Client: What is the target, and where on it does the antibody sit? Here are the sequences I have.
Target: MKLVWDTQKRNKNLQKHGLAFEDADQVFMRPTLEFLDDRFEYGEDRWIAIGMLGVQCVALVYTEQGEALRVISMRKATKEEQNAYEKAVLF
Starting design, HC then LC: VH: EVQLLESGGGLVQPGGSLRLSCAASGITLDDSNSMYWVRQAPGKGLEWIGSIYNDGGDTTYYADSAKGRFTISRDNSKNTLYLQMNSLRAEDTAVYYCARGKMPRLYYLDLWGQGTLVTVSS VL: DIQMTQSPSSLSASVGDRVTITCQASESNIFSYLAWYQQKPGKAPKLLIYRTSYLQSGVPSRFSGSGSGTDFTLTISSLQPEDFATYYCQQVYYRGGFIVTFGGGTKVEIK

Co-folded model of the target and the binder:
């Protein structure tokens, strides 16, 4: 899978959250909960994927750009997001 | 051109075994593709048989009707998905399709093969 | 296991008609993994709608999907001759593993 991102955003995200955008496709190799990100009017469809990166539950914000994934942000999931993920995966 | 092509169908007696193949071209069976076997008995609806995800361990999932009898595997060097079917029964008679989901839409089957007919009959 | 009940099992309609097909899950679906497929006789299914309401590339805009919870709808706003086919909904859910279920199908026939 081809991944794309803004380099400054990638570096800030890594510094802030300890999560590298280079690993984002690994999140999709395991089950994900996906939601349309409607917090703002972005002019594009942005998705939030709640899933696993190794043992860490993460929230990945992305958009589809042709055959590539544009990674926008990746952070640790909140407790509420993790609870929703565990409920979906367990039931 | 992206294609999936099933083969290996045919007539088999109850209790027999058969291995189906799904050859992919124009895509690589890799981490970005989930693969599925779906069957359709004559005049009936679609039935999921099982799926395989390339998550570092080739995790497989099966419908109850297939568990213990059918095995999904892949061979990356041949770009081919397999369905090994054992202990076949008359109710396994169907057209068998392979299909794929492409990351990030792994659960939506956007590419299907033509199907291969399996007939289980005395 | 979650069952998908599709209604109606068949219908007859004329070119230009608005057609509505429903799919009901036996339990609430907290995944957004609902899809609709079209299948013509002797052909493999074709993906129409993913993520409940998003059109697959190349699918005409007369097709639309909607729904949430247990109730989902496929609508064809103005039926065309090439739309006479069988339609299937699909849901994915997780219970000790991924389980994929299809609805029983809705055959749309020419009146």
């Amino acid at each position: 899978m081809k991944l794309v991102w803004d380099t400054q955003k990638r570096n800030k995200n890594l510094q802030k959250h300890g999560l590298a955008f280079e690993d984002a496709d690994q999140v999709f190799m395991r089950p994900t909960l996906e939601f349309l990100d409607d917090r703002f009017e972005y002019g594009e469809d942005r998705w939030i994927a709640i899933g696993m990166l190794g043992v860490q539950c993460v929230a990945l914000v992305y958009t589809e750009q042709g055959e590539a994934l544009r990674v926008i942000s990746m952070r640790k999931a909140t407790k509420e997001e993790q609870n929703a993920y565990e409920k979906a995966v367990l039931f | 051109e992206v294609q999936l092509l099933e083969s290996g169908g045919g007539l088999v007696q109850p209790g027999g075994s058969l291995r189906l193949s799904c050859a992919a071209s124009g895509i690589t069976l890799d981490d970005s593709n989930s693969m599925y076997w779906v069957r359709q008995a004559p005049g009936k609806g679609l039935e999921w048989i099982g799926s395989i995800y390339n998550d570092g361990g080739d995790t497989t999932y099966y419908a109850d009707s297939a568990k213990g009898r059918f095995t999904i595997s892949r061979d990356n060097s041949k770009n081919t998905l397999y369905l090994q079917m054992n202990s076949l029964r008359a109710e396994d008679t169907a057209v068998y399709y392979c299909a794929r989901g492409k990351m990030p839409r792994l659960y939506y089957l956007d590419l299907w093969g033509q199907g291969t007919l399996v007939t289980v009959s005395s | 296991d979650i069952q998908m009940t599709q209604s109606p099992s068949s219908l007859s309609a004329s070119v230009g008609d608005r057609v509505t097909i429903t799919c009901q899950a036996s339990e609430s679906n907290i995944f957004s993994y609902l899809a609709w497929y079209q299948q013509k006789p002797g052909k493999a299914p074709k993906l129409l709608i993913y993520r409940t309401s998003y059109l697959q590339s190349g699918v005409p805009s007369r097709f639309s999907g909607s729904g949430s919870g247990t109730d989902f709808t496929l609508t064809i706003s103005s039926l065309q001759p090439e739309d006479f086919a069988t339609y299937y909904c699909q849901q994915v859910y997780y219970r000790g593993g991924f389980i994929v279920t299809f609805g029983g199908g809705t055959k749309v026939e020419i009146k």

Consultant: The target is a bacterial BrnT family toxin, the toxin half of a toxin-antitoxin pair. The site runs from the end of a helix (F28, M29) through a loop (R30, P31, T32) into a strand (L33, E34, F35). W47, Y62, E64 and L69 lie alongside, and a second helix contributes A88 and V89. So it mixes greasy surface with two acidic residues, E34 and E64. Residues are numbered sequentially along each chain, not by an antibody scheme. Every structure here, and every gain, loss or tie, is a computer estimate; nothing has been measured.

Client: The first design has two changes in HC: T59→I and M103→A. What do they do?

Consultant: In the starting design, T59 in CDR-H2 has no lasting contact with the target, while M103 in CDR-H3 sits against the target's M1, D25 and F28. The predicted effect of the pair is positive, so both changes enter the parent. The modelled pose shifts: A103 now rests on M29, I59 only grazes V89, and HC N54 gains an H-bond to the backbone of M29. Possibly the smaller A103 lets the loop settle differently, but the two changes aren't separated.

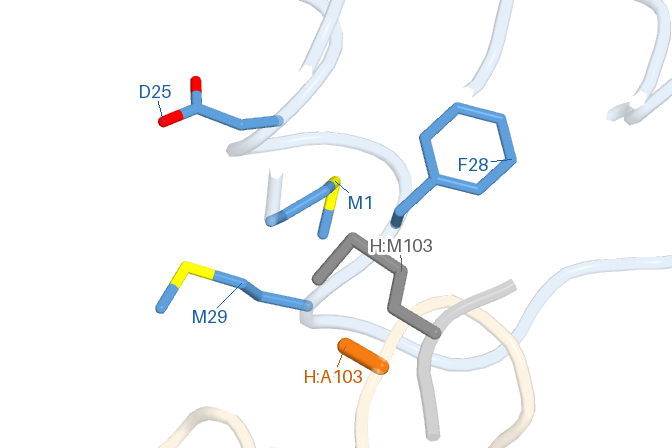
HC M103→A, with the old side chain in gray, the new one in orange and the target's M1, D25, F28 and M29 in blue. In every panel, a dashed line is a polar contact in that particular model; a bond that most other predictions lack is treated as absent in the text.

Client: Next is R51→P in LC, a single change in CDR-L2. What does R51 hold?

Consultant: R51 forms salt bridges with the target's E34 and E64, lies against W47 and H-bonds to Y62. With proline, predicted affinity falls sharply, and the parent stays as it was. The model can't place the variant reliably, so there are no new contacts to read. The likely reason is charge: proline has none to offer the two glutamates.

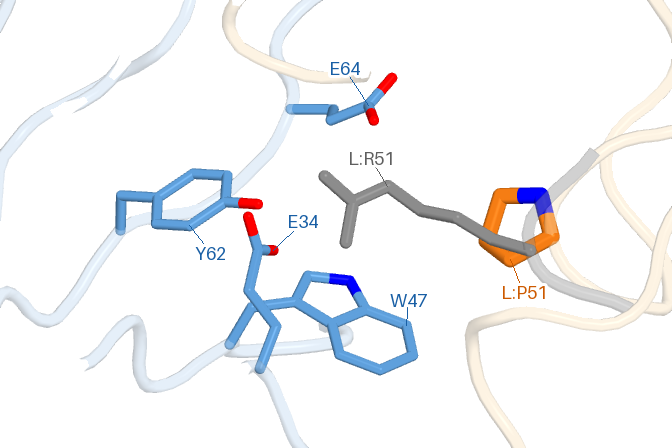
LC R51→P laid onto the earlier design's pose, with the target's E34, W47, Y62 and E64.

Client: Now a pair in LC: F31→Y in CDR-L1 and Y94→F in CDR-L3. One gains a hydroxyl and the other loses one.

Consultant: F31 lies on the target's L33 and F35. Y94 sits on L33 and A88 and H-bonds to the backbone of T32. Together the changes raise predicted affinity, and both join the parent. Y31 keeps its contacts and adds E34; F94 keeps L33 and A88 but gives up the H-bond. A hydroxyl may suit the polar neighborhood of E34 better than the greasier spot under residue 94, though the pair can't show which change matters.

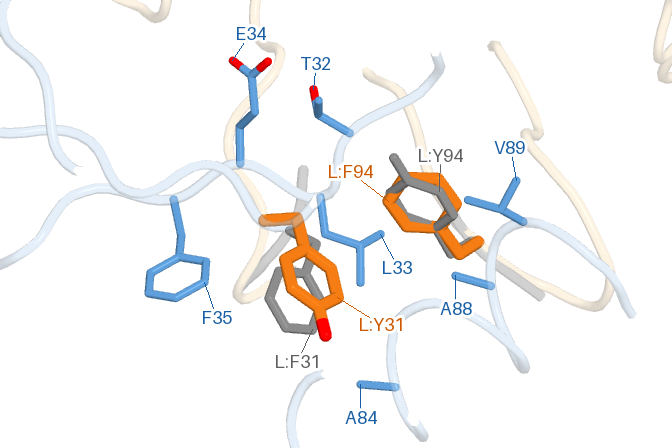
LC F31→Y and Y94→F, with the target's T32, L33, E34, F35, A84, A88 and V89.

Client: Then Y53→L in HC, alone, in CDR-H2. What does the tyrosine do?

Consultant: It rests against the target's P31. The predicted effect of leucine is positive, and L53 is carried forward. Oddly, L53 makes only marginal contact with P31, so the contacts don't explain the gain.

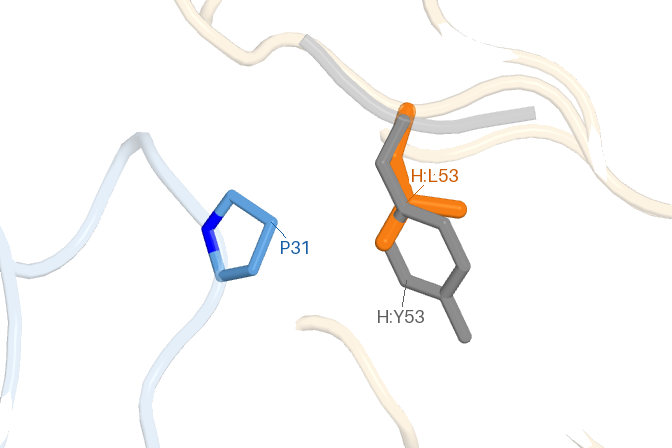
HC Y53→L, with the target's P31.

Client: The following design changes two LC neighbors, Y50→K and R51→S.

Consultant: Y50 H-bonds to the target's E64 and lies against it; R51 still bridges E34 and E64 and touches W47 and Y62. The predicted effect is strongly negative, so the parent keeps both residues. K50 finds no lasting partner, and S51 retains only W47. Serine is short and uncharged, which probably costs the salt bridges, but K50 may share the blame.

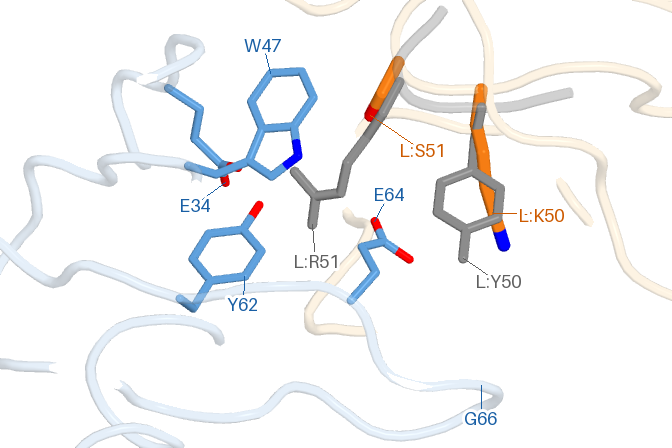
LC R51→S and Y50→K, with the target's E34, W47, Y62, E64 and G66.

Client: What about R105→N in HC with Y33→K in LC?

Consultant: R105 has a salt bridge to the target's E64 and an H-bond to the backbone of E67. Y33 H-bonds to the backbone of T32 and E34 and lies against E34. Predicted affinity barely moves, and the parent is unchanged. N105 still H-bonds to E64, and K33 keeps its H-bond to the backbone of T32. Those surviving polar contacts may be why the pair is tolerated.

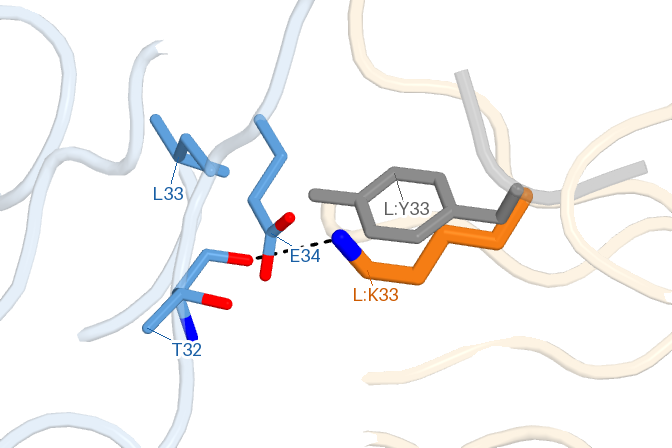
LC Y33→K, with the target's T32, L33 and E34.

Client: Two aspartates next: Y107→D in HC and S32→D in LC.

Consultant: Y107, in CDR-H3, H-bonds to both the backbone and the side chain of the target's T32. LC S32 pairs backbone to backbone with E34 and touches W47. Here predicted affinity drops a long way, and neither change is kept. The variant has no dependable modelled pose. One plausible factor is an added negative charge beside E34, but the losses can't be divided between the two positions.

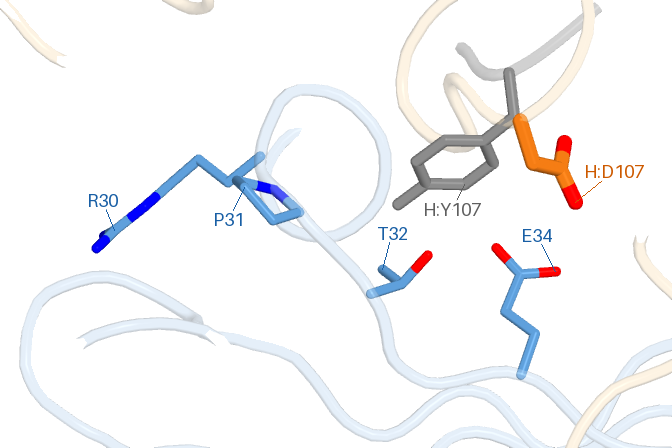
HC Y107→D laid onto the earlier design's pose, with the target's R30, P31, T32 and E34.

Client: R51→D in LC comes alone. Same position, opposite charge.

Consultant: The parent's R51 has its salt bridges to the target's E34 and E64, plus W47 and Y62. The predicted effect is strongly negative, and the arginine stays. D51 still touches W47 but now sits near E64, where two negative charges likely repel.

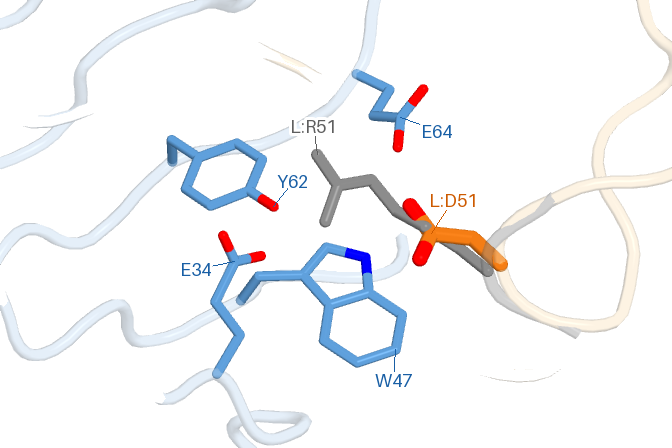
LC R51→D, with the target's E34, W47, Y62 and E64.

Client: Now N54→Y in HC with Y33→H in LC.

Consultant: N54 H-bonds to the backbone of the target's M29; Y33 H-bonds to the backbone of T32 and E34. The predicted effect is neutral, and the parent stands. Y54 and H33 make only slight contact, with M29 and E34 respectively. The pose shifts, though, and HC L53 and D55 now reach R30, which may offset what is lost.

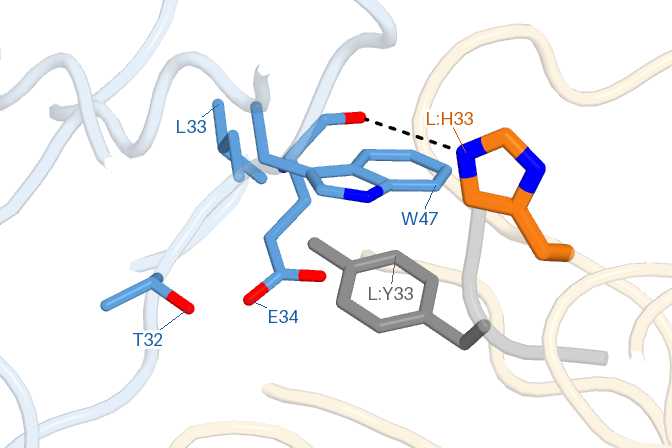
LC Y33→H, with the target's T32, L33, E34 and W47.

Client: I59→M and L106→E, both in HC?

Consultant: I59 has no lasting contact; L106 lies on the target's R30. This pair sends predicted affinity down sharply, so the parent keeps I59 and L106. M59 grazes L90, and E106 only skims F28, R30 and P31. HC D55 also loses its salt bridge with R30, which may contribute, but the two changes remain tangled.

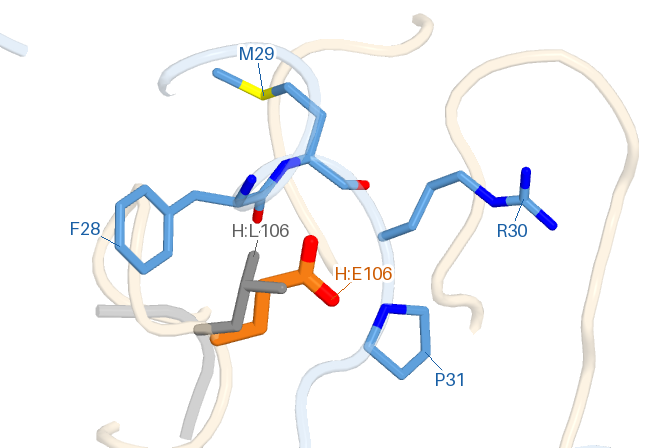
HC L106→E, with the target's F28, M29, R30 and P31.

Client: A gentle one: I30→V in LC, on its own.

Consultant: I30 makes slight contact with the target's E34 and F35. Predicted affinity is essentially level, and the parent keeps isoleucine. V30 still brushes F35. With so little contact at stake, a small trim probably matters little.

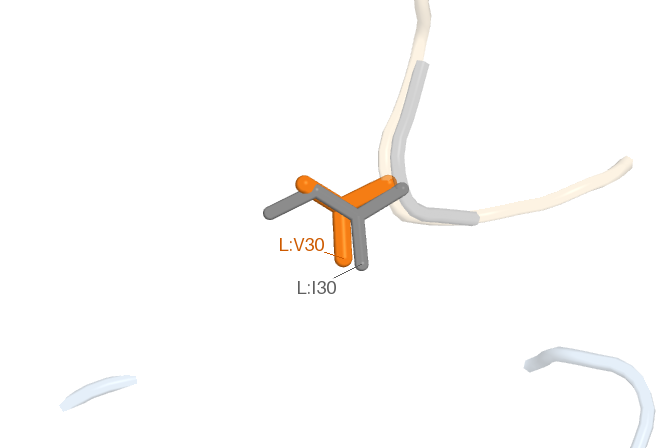
LC I30→V, with no target residue close enough to be drawn.

Client: And I30→A, cutting the same side chain further?

Consultant: The starting contacts are the same light touches on E34 and F35. Again there is no meaningful predicted change, and the parent stays put. A30 brushes F35, which fits a position at the margin of the interface.

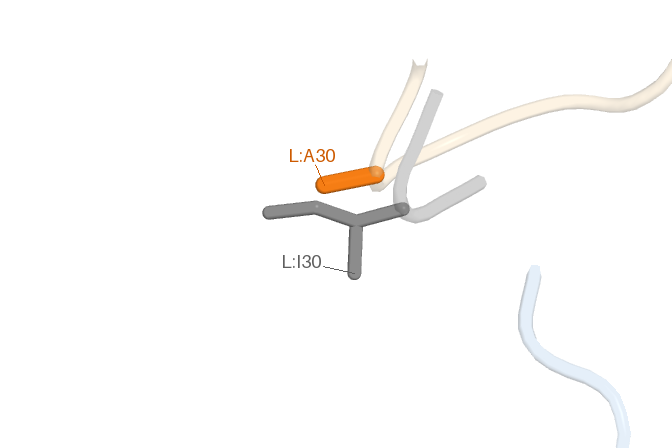
LC I30→A, with no target residue close enough to be drawn.

Client: P104→F in HC, together with S32→R in LC, adds a lot of bulk.

Consultant: P104 sits on the target's M1, F28 and L69; LC S32 pairs with the backbone of E34 and touches W47. The predicted effect is neutral, so neither change is adopted. F104 spreads over Y62, E64 and A68 as well, and R32 keeps the serine's contacts. Elsewhere, HC N54 loses its H-bond to M29 and A103 leaves M29, perhaps cancelling the extra contact.

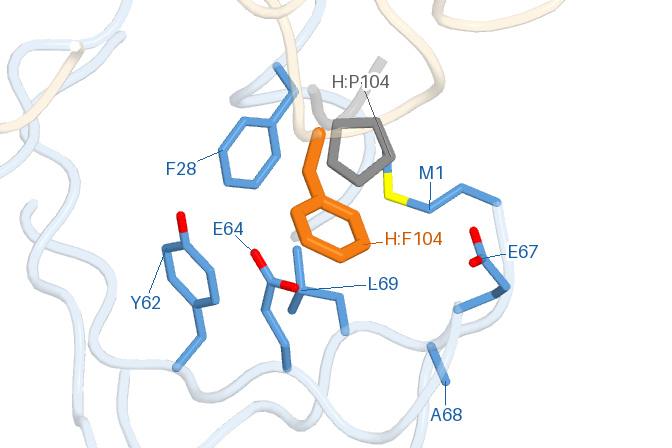
HC P104→F, with the target's M1, F28, Y62, E64, E67, A68 and L69.

Client: Then S32→L in HC, alone, in CDR-H1.

Consultant: HC S32 only skims the target's M29. With leucine, predicted affinity falls, though not drastically, and the serine stays. L32 gains contact with M1 and M29, yet R105 loses its H-bond to the backbone of E67 and LC R51 loses touch with Y62. Those polar losses may outweigh the greasy gain.

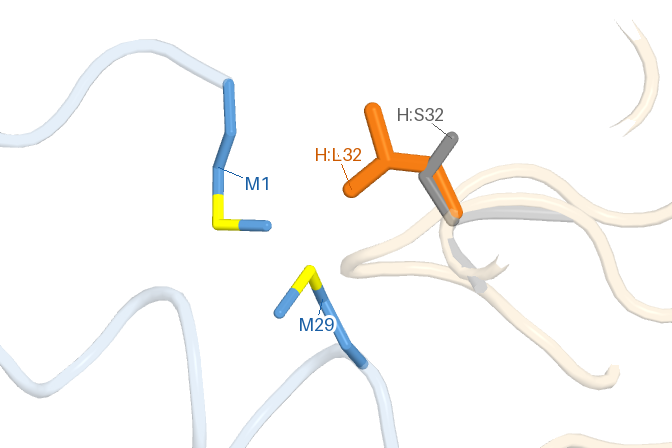
HC S32→L, with the target's M1 and M29.

Client: A103→G and Y107→F, both in CDR-H3 of HC?

Consultant: A103 rests on the target's M29, and Y107 H-bonds to T32 through both backbone and side chain of that residue. Predicted affinity falls heavily; the parent is retained. G103 just skims M1 and F28, while F107 moves onto P31. Phenylalanine lacks the hydroxyl, so losing the T32 H-bonds is a likely cost, but glycine's share is unknown.

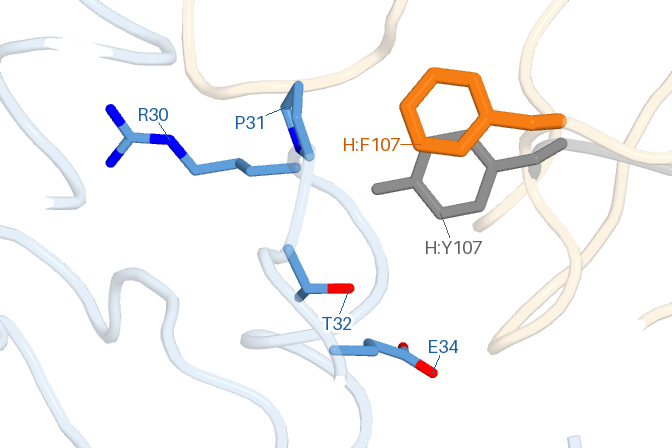
HC Y107→F, with the target's R30, P31, T32 and E34.

Client: Next, N54→E in HC with R51→K in LC. The charge at 51 survives this time.

Consultant: N54 H-bonds to the backbone of the target's M29, and R51 bridges E34 and E64. The predicted effect is about nil, and the parent keeps both residues. E54 makes light contact around M29, R30 and P31. K51 holds the salt bridge to E64, the H-bond to Y62 and the contact with W47, but not the bridge to E34. Keeping a positive charge probably preserves most of what matters there.

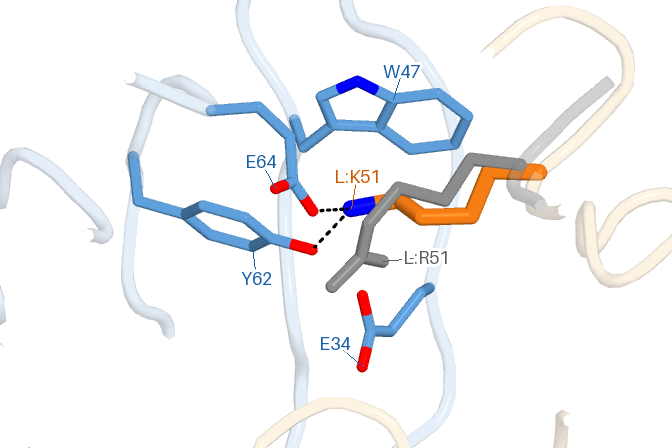
LC R51→K, with the target's E34, W47, Y62 and E64.

Client: And L106→F with Y107→F, side by side in HC?

Consultant: L106 lies on the target's R30; Y107 makes its two H-bonds to T32. The predicted effect is strongly negative, and neither change is carried forward. F106 reaches M29, R30 and P31, but F107 only grazes T32, and the H-bonds from N54 to M29 and from R105 to E67 also vanish. More aromatic surface doesn't seem to replace the lost polar contacts.

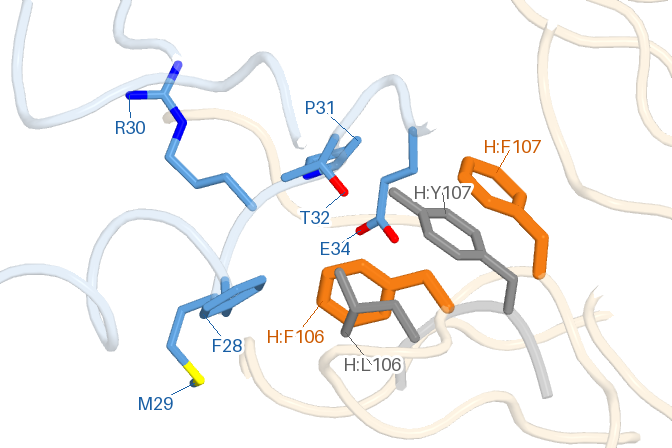
HC L106→F and Y107→F, with the target's F28, M29, R30, P31, T32 and E34.

Client: So which design comes out on top?

Consultant: The parent as it stood after Y53→L. It has T59→I, M103→A and Y53→L in HC, and F31→Y and Y94→F in LC. Its predicted affinity is far above the starting design's, and its modelled interface is confident.
Final design, HC then LC: VH: EVQLLESGGGLVQPGGSLRLSCAASGITLDDSNSMYWVRQAPGKGLEWIGSILNDGGDITYYADSAKGRFTISRDNSKNTLYLQMNSLRAEDTAVYYCARGKAPRLYYLDLWGQGTLVTVSS VL: DIQMTQSPSSLSASVGDRVTITCQASESNIYSYLAWYQQKPGKAPKLLIYRTSYLQSGVPSRFSGSGSGTDFTLTISSLQPEDFATYYCQQVYFRGGFIVTFGGGTKVEIK

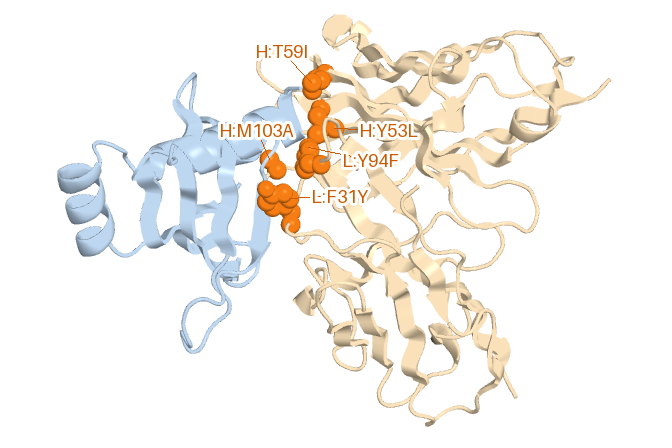
The whole final complex, with the target in pale blue, the binder in pale orange and the side chains that differ from the start as orange spheres.

Client: What does this target want from a binder?

Consultant: Above all, the predictions favor a positive side chain at LC 51, facing E34 and E64. Proline and aspartate each fail alone there, serine fails alongside Y50→K, and lysine holds level alongside N54→E. Avoid negative charge near those glutamates.

At HC 107, they favor tyrosine, H-bonded to T32. Every design that replaces it drops sharply, though always with a second change. Leucine at HC 106 looks worth keeping, with the same caveat. At HC 103, alanine arrives with a gain and glycine with a loss, both in pairs.

At HC 32, small and polar beats leucine; at HC 53, leucine beats tyrosine, for reasons the contacts don't show. In LC, Y31 and F94 are favored as a pair.

Other positions look forgiving: LC 30 takes smaller greasy residues, while LC 33 and HC 54, 104 and 105 tolerate the swaps tried, all in pairs. The broad lesson is to secure the charged and H-bonded contacts first, since extra greasy contact doesn't reliably make up for losing them.